User: The target is a peptidoglycan recognition protein family protein from Bacillota.

Target sequence: MKHIYSNHIKGNKITAPKPSIQGVVIHNDYGSMTPSQYLPWLYARENNGTHVNGWASVYVNRNEVLWYHPTDYVEWHCGNQWANANLIGFEVCESYPGRISDKLFLENEEATLKVAADVMKSYGLPVNRNTVRLHNEFFGTSCPHRS

Starting nanobody, numbered sequentially along the chain: QVQLVESGGGLVQAGGSLRLSCAVSGRIRGPYTAGWFRQAPGKEREFVATIISISGSTLYADSVKGRFTISRDTAKNMVFLQMNSLKIEDTALYYCAVAKPDYTDEPHSPEEYDYWGQGTQVTVSS

Backbone model:
């Protein structure tokens, strides 16, 4: 597993510390980028100010983990303010339908869940339905995708 | 209230080995970066090795690469430095350090580290 750390980690603290860390939210990115491709894209958004439209802390596929944003600071990974402040956002990369095989996407999803579990363990959190959440739980939005 | 306690230092002959340990206590929650630094008398503190807790990714100073190995035990909150083929120039006070937030892109820089131990002396004799 290749791990990629953002060069902007010091500047990524543009928000406040999370008031609590109660779990994670797993998002499908509906895109085709790998974590390594995300890094220059996210950096470009920081440079032009569009990063304020949202980001997650961690981006994962079967081969790579991008650690973009500190997990202990508020992030804008979804439209629910409580979830942004209290849950860590993880993006399952390459979730756009039909771009990769179902097997490869399931590997991306499994890798994301393993990384999320490791982060939760480092915070002393149990892994259960209260601590591992899906994005659609917070908006009532869902797209039937591979997961 | 984070405390770092180094152990395992001592006197060793050139070519010998030592294993340093760093116990990380207190309330470090979440991913962290741990490192070993050293300072010889009359010299500035220098980077030795670093490890990122969540991934196990490592970086070494050129002067120790191939001889020293940093490792961790996440269950015990321990960080280790295995030092093999020790040289007289490895004589120094060795410090364990921890950085928060989750990672740093400058793990060789002491300014990136928030918590420091008191150090353990390593003395290499000929």
């Amino acid at each position: 597993m290749k791990h990629i750390y953002s060069n902007h980690i010091k500047g990524n603290k543009i928000t406040a510390p999370k008031p609590s860390i109660q779990g994670v939210v797993i998002h499908n990115d509906y895109g085709s980028m790998t974590p390594s491709q995300y890094l220059p894209w996210l950096y470009a958004r920081e440079n032009n100010g569009t990063h304020v439209n949202g980001w997650a802390s961690v981006y994962v596929n079967r081969n790579e983990v991008l650690w973009y944003h500190p997990t202990d600071y508020v992030e804008w990974h979804c439209g629910n303010q409580w979830a942004n402040a209290n849950l860590i956002g993880f993006e399952v990369c390459e979730s756009y339908p039909g771009r990769i095989s179902d097997k490869l996407f399931l590997e991306n999803e499994e890798a994301t869940l393993k990384v999320a579990a490791d982060v939760m363990k480092s915070y002393g959190l149990p892994v259960n339905r209260n601590t591992v959440r899906l994005h659609n739980e917070f908006f009532g939005t869902s797209c039937p995708h591979r997961s | 209230q984070v405390q770092l306690v180094e152990s395992g230092g001592g006197l060793v002959q050139a070519g010998g080995s030592l294993r340093l340990s760093c116990a990380v206590s207190g309330r470090i929650r979440g991913p962290y970066t741990a490192g070993w630094f050293r300072q010889a008398p009359g010299k500035e503190r220098e980077f030795v090795a670093t490890i990122i807790s969540i991934s196990g990714s490592t970086l070494y100073a050129d002067s120790v690469k191939g001889r020293f190995t940093i490792s961790r035990d996440t269950a015990k909150n321990m960080v280790f430095l295995q030092m093999n083929s020790l040289k007289i120039e490895d004589t120094a006070l060795y410090y364990c350090a921890v950085a928060k937030p989750d990672y740093t892109d400058e793990p060789h820089s002491p300014e990136e580290y928030d918590y420091w131990g008191q150090g353990t002396q390593v003395t290499v004799s000929s």

Reply: All structures and binding effects here are computed, not measured, and may be mistaken.

User: The first trial is P31K, in the binder's CDR1, where Pro31 rests against target Tyr123. Is this a worse binder than the starting design?

Reply: Yes, it is predicted to bind worse, and no reliable pose emerges. A flexible, charged lysine probably replaces neither proline's packing nor its hold on the loop.

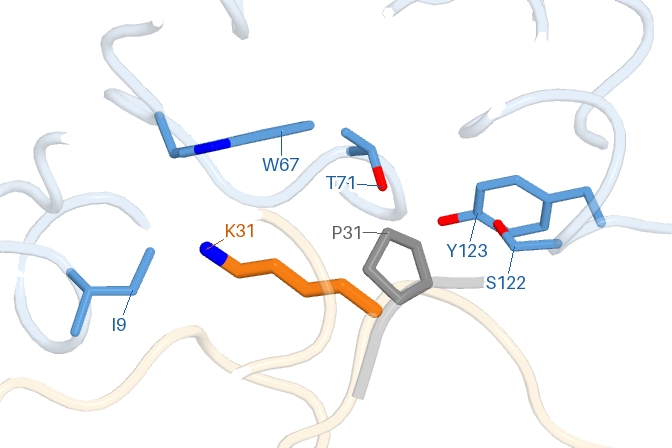
P31K overlaid on the earlier pose near target Tyr123, with the old side chain gray, the new one orange and target residues blue. Only one of the repeated predictions is pictured each time, with dashes for its possible hydrogen bonds; the discussion ignores those that don't recur across predictions.

User: Next come R29L, P101F and D102E. In CDR1, Arg29 packs against target Tyr123 and hydrogen-bonds to its backbone. In CDR3, Pro101 touches target Pro70, while Asp102 hydrogen-bonds to target Thr71 near the like-charged Asp72. Tighter or looser?

Reply: Looser, by prediction, with no dependable placement. Losing arginine's hydrogen bond may matter, but the three mutations cannot be separated here.

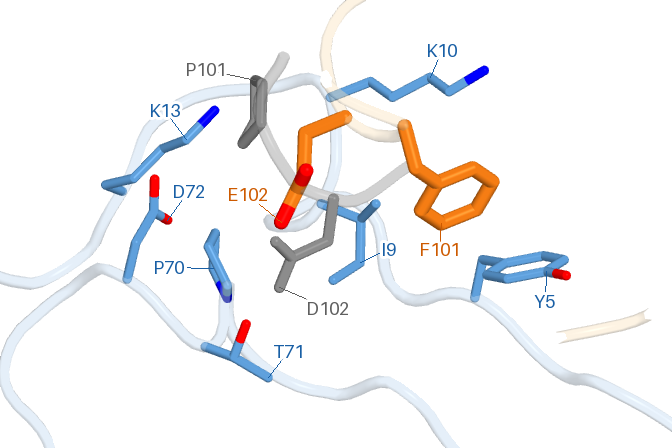
P101F and D102E with target Pro70, Thr71 and Asp72.

User: Rank P101F and D102E plus D105T against the starting design. CDR3's Asp105 lies against target Asn7.

Reply: The starting design is predicted to bind more strongly and remains the working design. The variant's pose is uncertain; disturbing three CDR3 contacts together may unsettle the loop.

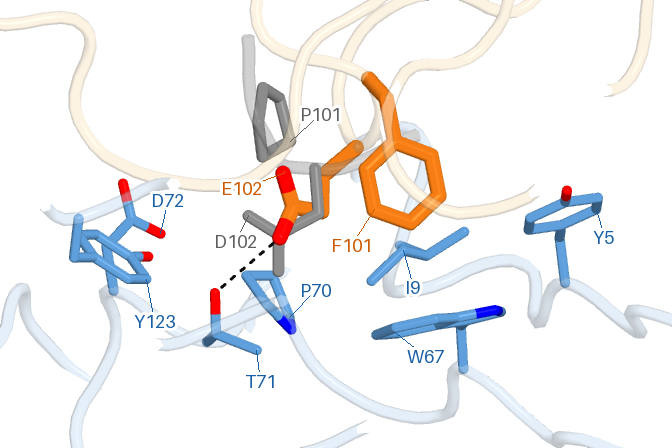
P101F and D102E near target Trp67, Pro70 and Thr71.

User: CDR1's Gly30 makes a backbone-to-backbone hydrogen bond with target Ser122. Claim: G30W binds about as well as the working design. True or false?

Reply: False; modelled binding is worse, without a convincing pose. So close an approach to the target's helix probably leaves little room for a side chain.

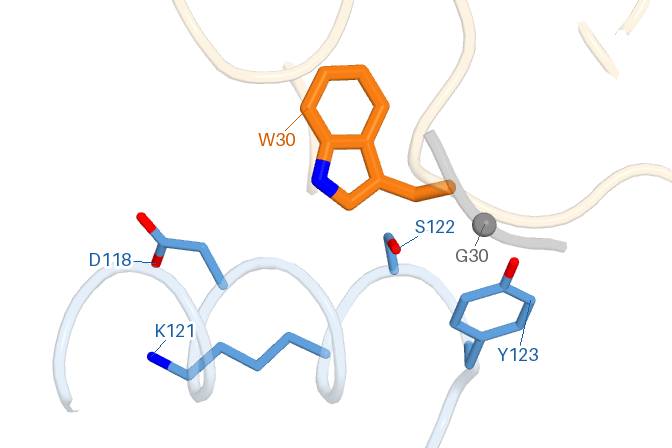
G30W overlaid on the earlier pose beside target Ser122 and Tyr123.

User: Now P101F and D102E, at the contacts with target Pro70 and Thr71, join H108L. CDR3's His108 has no lasting target contact. Is binding worse?

Reply: No, it is predicted to be better, and all three enter the working design. Phe101 packs against target Asp72 and Tyr123, Glu102 and Leu108 make no stable contact, and Asp105 leaves target Asn7. The same pair lost with other partners, so Leu108 may help shape the loop, though it is never tried alone.

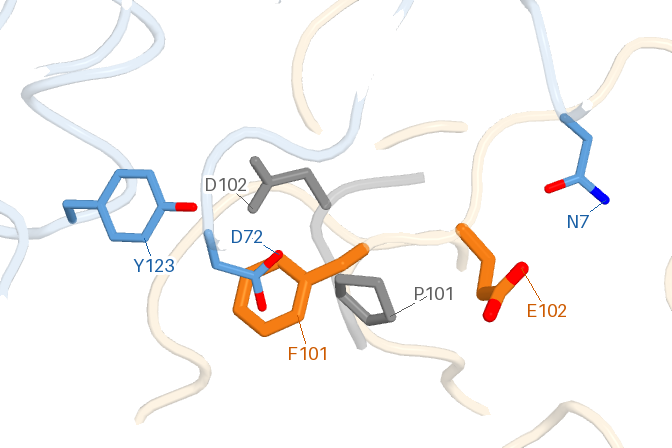
P101F and D102E near target Asp72 and Tyr123, with the old binder overlaid on the new pose.

User: CDR2's Ser55 touches target His3 and hydrogen-bonds to target Tyr5. Does S55F bind more tightly or more loosely?

Reply: Far more loosely in the prediction, with no settled pose. Phenylalanine lacks the hydroxyl and probably crowds this strand.

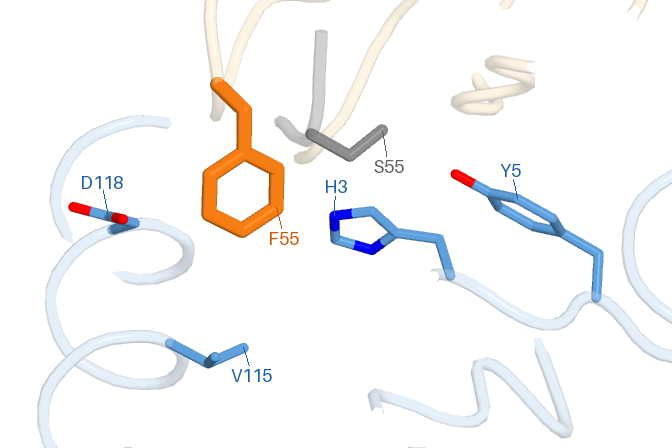
S55F beside target His3 and Tyr5.

User: Rank D105T alone against the working design, where Asp105 only grazes target Tyr5.

Reply: The variant is predicted to be stronger, so Thr105 stays. It still only brushes Tyr5, but binder Lys100 gains a salt bridge to target Asp72 while nearing the like-charged Lys13, and binder Tyr103 hydrogen-bonds to the backbone of target His69. Phe101 leaves target Asp72 and Tyr123. The benefit seems to come from loop rearrangement and to depend on context, since an earlier combination containing D105T lost.

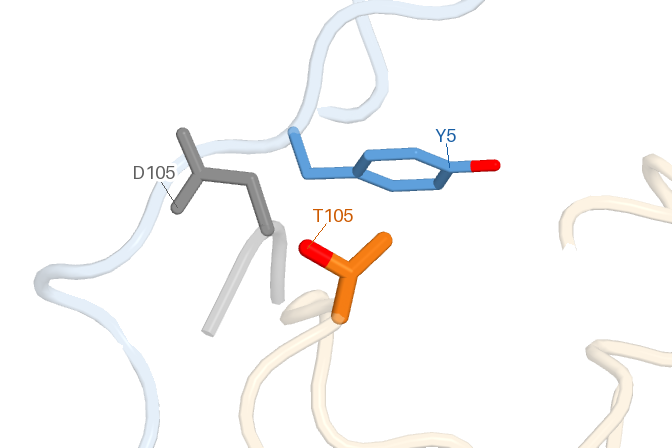
D105T near target Tyr5.

User: Claim: R29L alone, changing the arginine that packs and hydrogen-bonds at target Tyr123, leaves binding about equal.

Reply: False; computed binding is much worse, and the pose becomes unreliable. Leucine can pack, but its side chain cannot donate a hydrogen bond, which probably matters here.

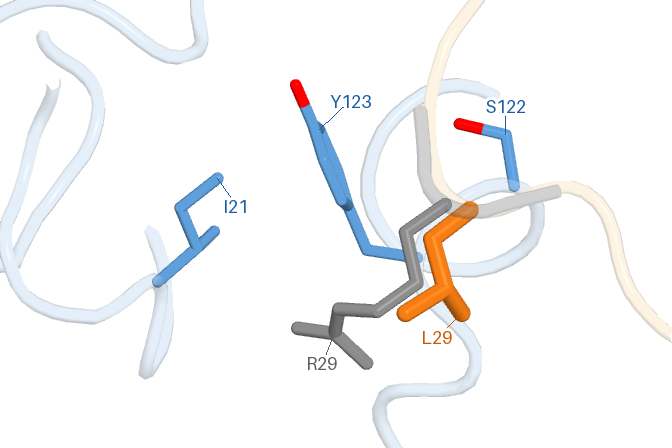
R29L with target Ile21, Ser122 and Tyr123.

User: Is the binder worse after P31A, again at the proline against target Tyr123?

Reply: Yes, far worse by prediction, with no clear placement. Both a long and a small replacement lose, suggesting that proline's ring itself is important.

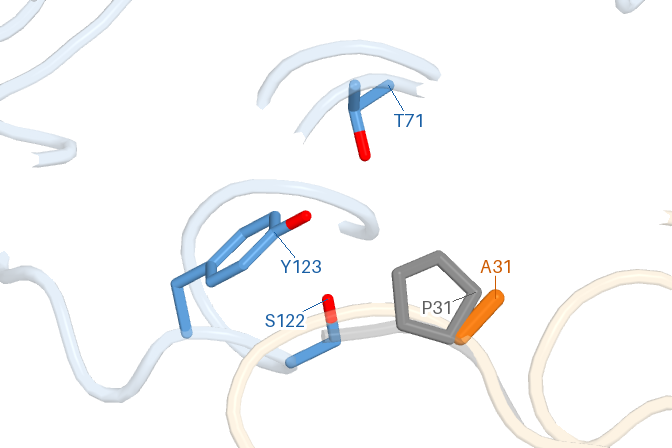
P31A overlaid on the earlier pose near target Thr71 and Tyr123.

User: G30D changes the glycine whose backbone bonds to target Ser122. Tighter or looser?

Reply: Much looser, the prediction says, and no trustworthy pose appears. Aspartate loses as tryptophan does, so the loop may need glycine's tiny size or backbone freedom.

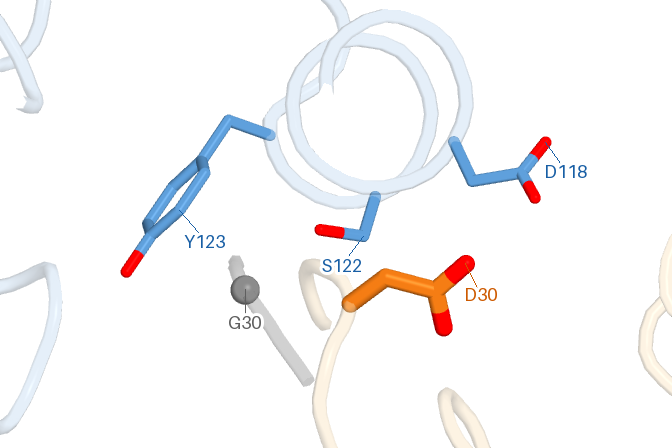
G30D overlaid on the earlier pose near target Asp118 and Ser122.

User: CDR3's Tyr103 lies along target Trp67 through Pro70 and hydrogen-bonds to the backbones of His69 and Thr71. How does Y103T rank against the working design?

Reply: The working design is expected to bind far more strongly; the variant cannot be placed reliably. Threonine keeps a hydroxyl but presumably lacks the ring's reach and surface.

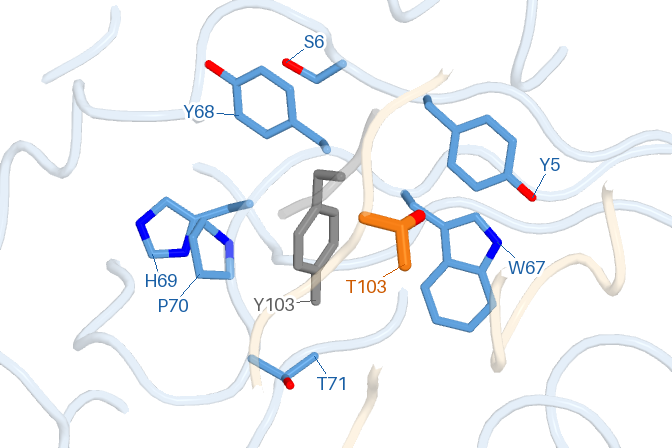
Y103T overlaid on the earlier pose along target Trp67, His69 and Thr71.

User: CDR3's Pro107 has no persistent target contact. Claim: P107F binds about equally.

Reply: False; predicted binding is far worse, with an uncertain pose. Contacts do not explain this, though proline may brace the loop.

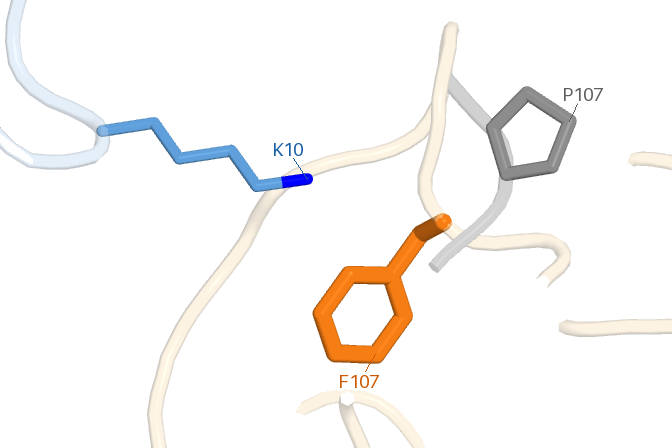
P107F overlaid on the earlier pose with target Lys10.

User: Does S55D, at the serine meeting target His3 and Tyr5, make a worse binder?

Reply: Yes, a much worse one in the prediction, with no firm pose. Since phenylalanine also loses, this spot seems to suit something small and uncharged.

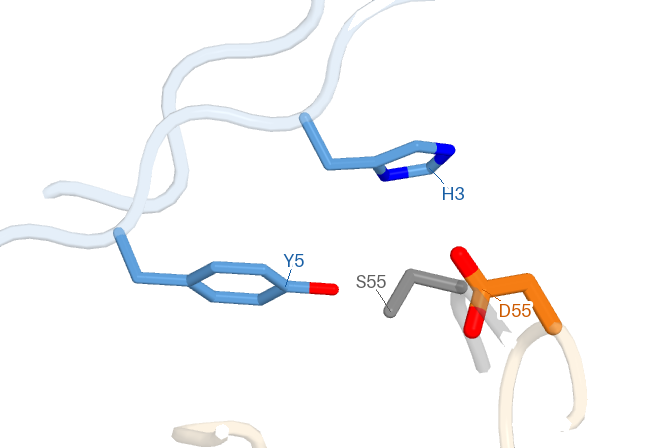
S55D beside target His3 and Tyr5.

User: Leu108 makes no regular target contact. Does L108E tighten or loosen binding?

Reply: It is predicted to loosen it greatly, leaving the pose in doubt. No lost contact accounts for that; a nonpolar residue here may support CDR3's shape.

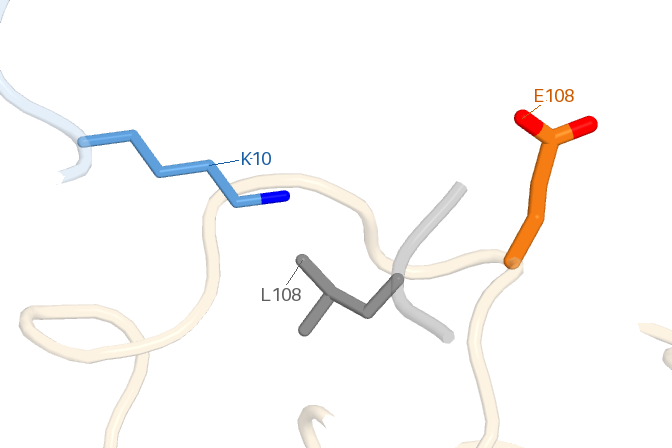
L108E overlaid on the earlier pose with target Lys10.

User: Rank S57N, K100M and F101V together against the working design. CDR2's Ser57 hydrogen-bonds to target Tyr5, Lys100 pairs with target Asp72 near Lys13, and Phe101 now rests on Tyr5.

Reply: The working design is far stronger in the prediction, and the variant has no credible pose. The salt bridge and an aromatic ring go together, so no single mutation can be blamed.

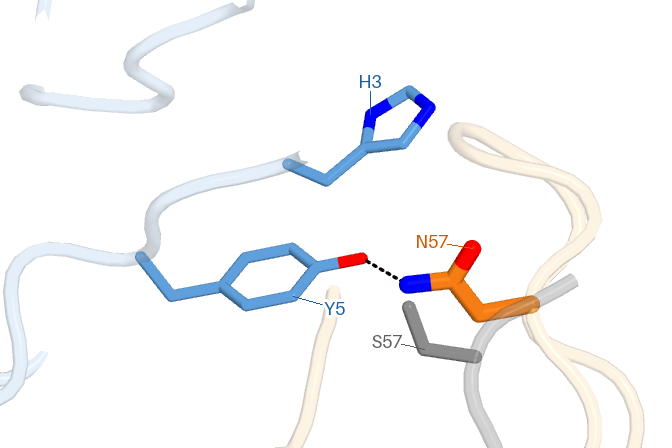
S57N near target His3 and Tyr5.

User: CDR2's Ile52 packs against target Tyr5. Claim: I52G binds about as well as the working design.

Reply: False; it is predicted to bind far better and becomes the working design. Gly52 has no steady contact, but Glu102 now hydrogen-bonds to Tyr5, and Phe101 settles against target Ile9 and Lys10. Ser55 and Ser57 give up their hydrogen bonds to Tyr5, and Lys100 moves away from target Lys13. Removing the side chain probably makes room for CDR3 to fit better.

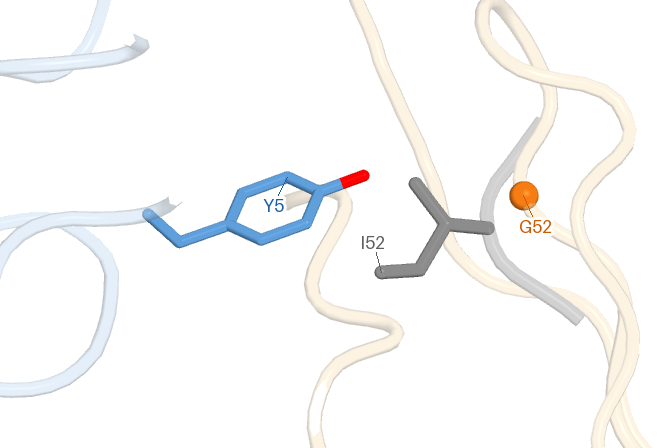
I52G beside target Tyr5.

User: Take I28L, S55Q and F101L. CDR1's Ile28 skims target Ser122, Ser55 touches target His3, and Phe101 lies against target Ile9 and Lys10. Is binding worse?

Reply: Yes, predicted binding is far worse, without a reliable pose. Crowding at position 55 or losing the ring at 101 could be responsible, but none of the three is isolated.

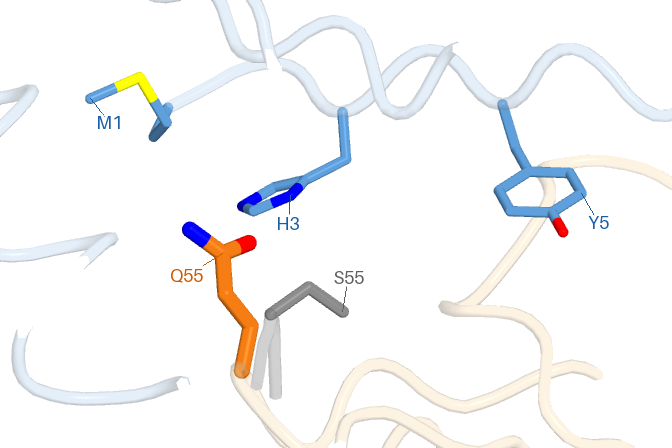
S55Q with target Met1, His3 and Tyr5.

User: Which design is best overall?

Reply: The one carrying I52G, P101F, D102E, D105T and H108L. It has a confidently modelled interface and is predicted to bind far better than the start.

Final sequence: QVQLVESGGGLVQAGGSLRLSCAVSGRIRGPYTAGWFRQAPGKEREFVATIGSISGSTLYADSVKGRFTISRDTAKNMVFLQMNSLKIEDTALYYCAVAKFEYTTEPLSPEEYDYWGQGTQVTVSS

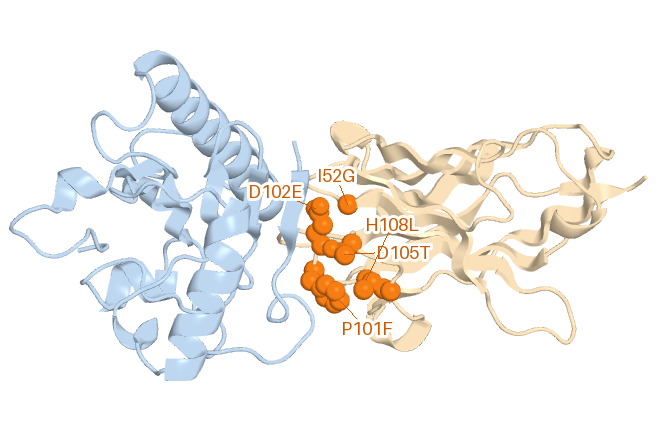
The final complex, with the target pale blue, the binder pale orange and side chains differing from the start as orange spheres.

User: What does this target want from a binder?

Reply: At the target's helix, the predictions favor binder Arg29, Gly30 and Pro31 against Ser122 and Tyr123: a long hydrogen-bond donor, no side chain, then a rigid ring. Binder Ile54, never varied, packs against target Trp67, Asp118 and Val119. Beside target His3, position 55 does best as a small serine, and position 52 does better as glycine than isoleucine.

In CDR3, they favor aromatic Phe101 and Tyr103 against target Ile9 and Lys10, with Glu102 and Thr104 hydrogen-bonding to target Tyr5. Target Lys10 also meets binder Leu108 and forms salt bridges with Glu106 and Glu112, though neither glutamate is varied.

The predictions argue against replacing residues 29 to 31, adding bulk or charge at 55, shrinking Tyr103 or putting an acid at 108. They also favor keeping Thr105 and Pro107, which appear to matter through loop shape more than direct contact.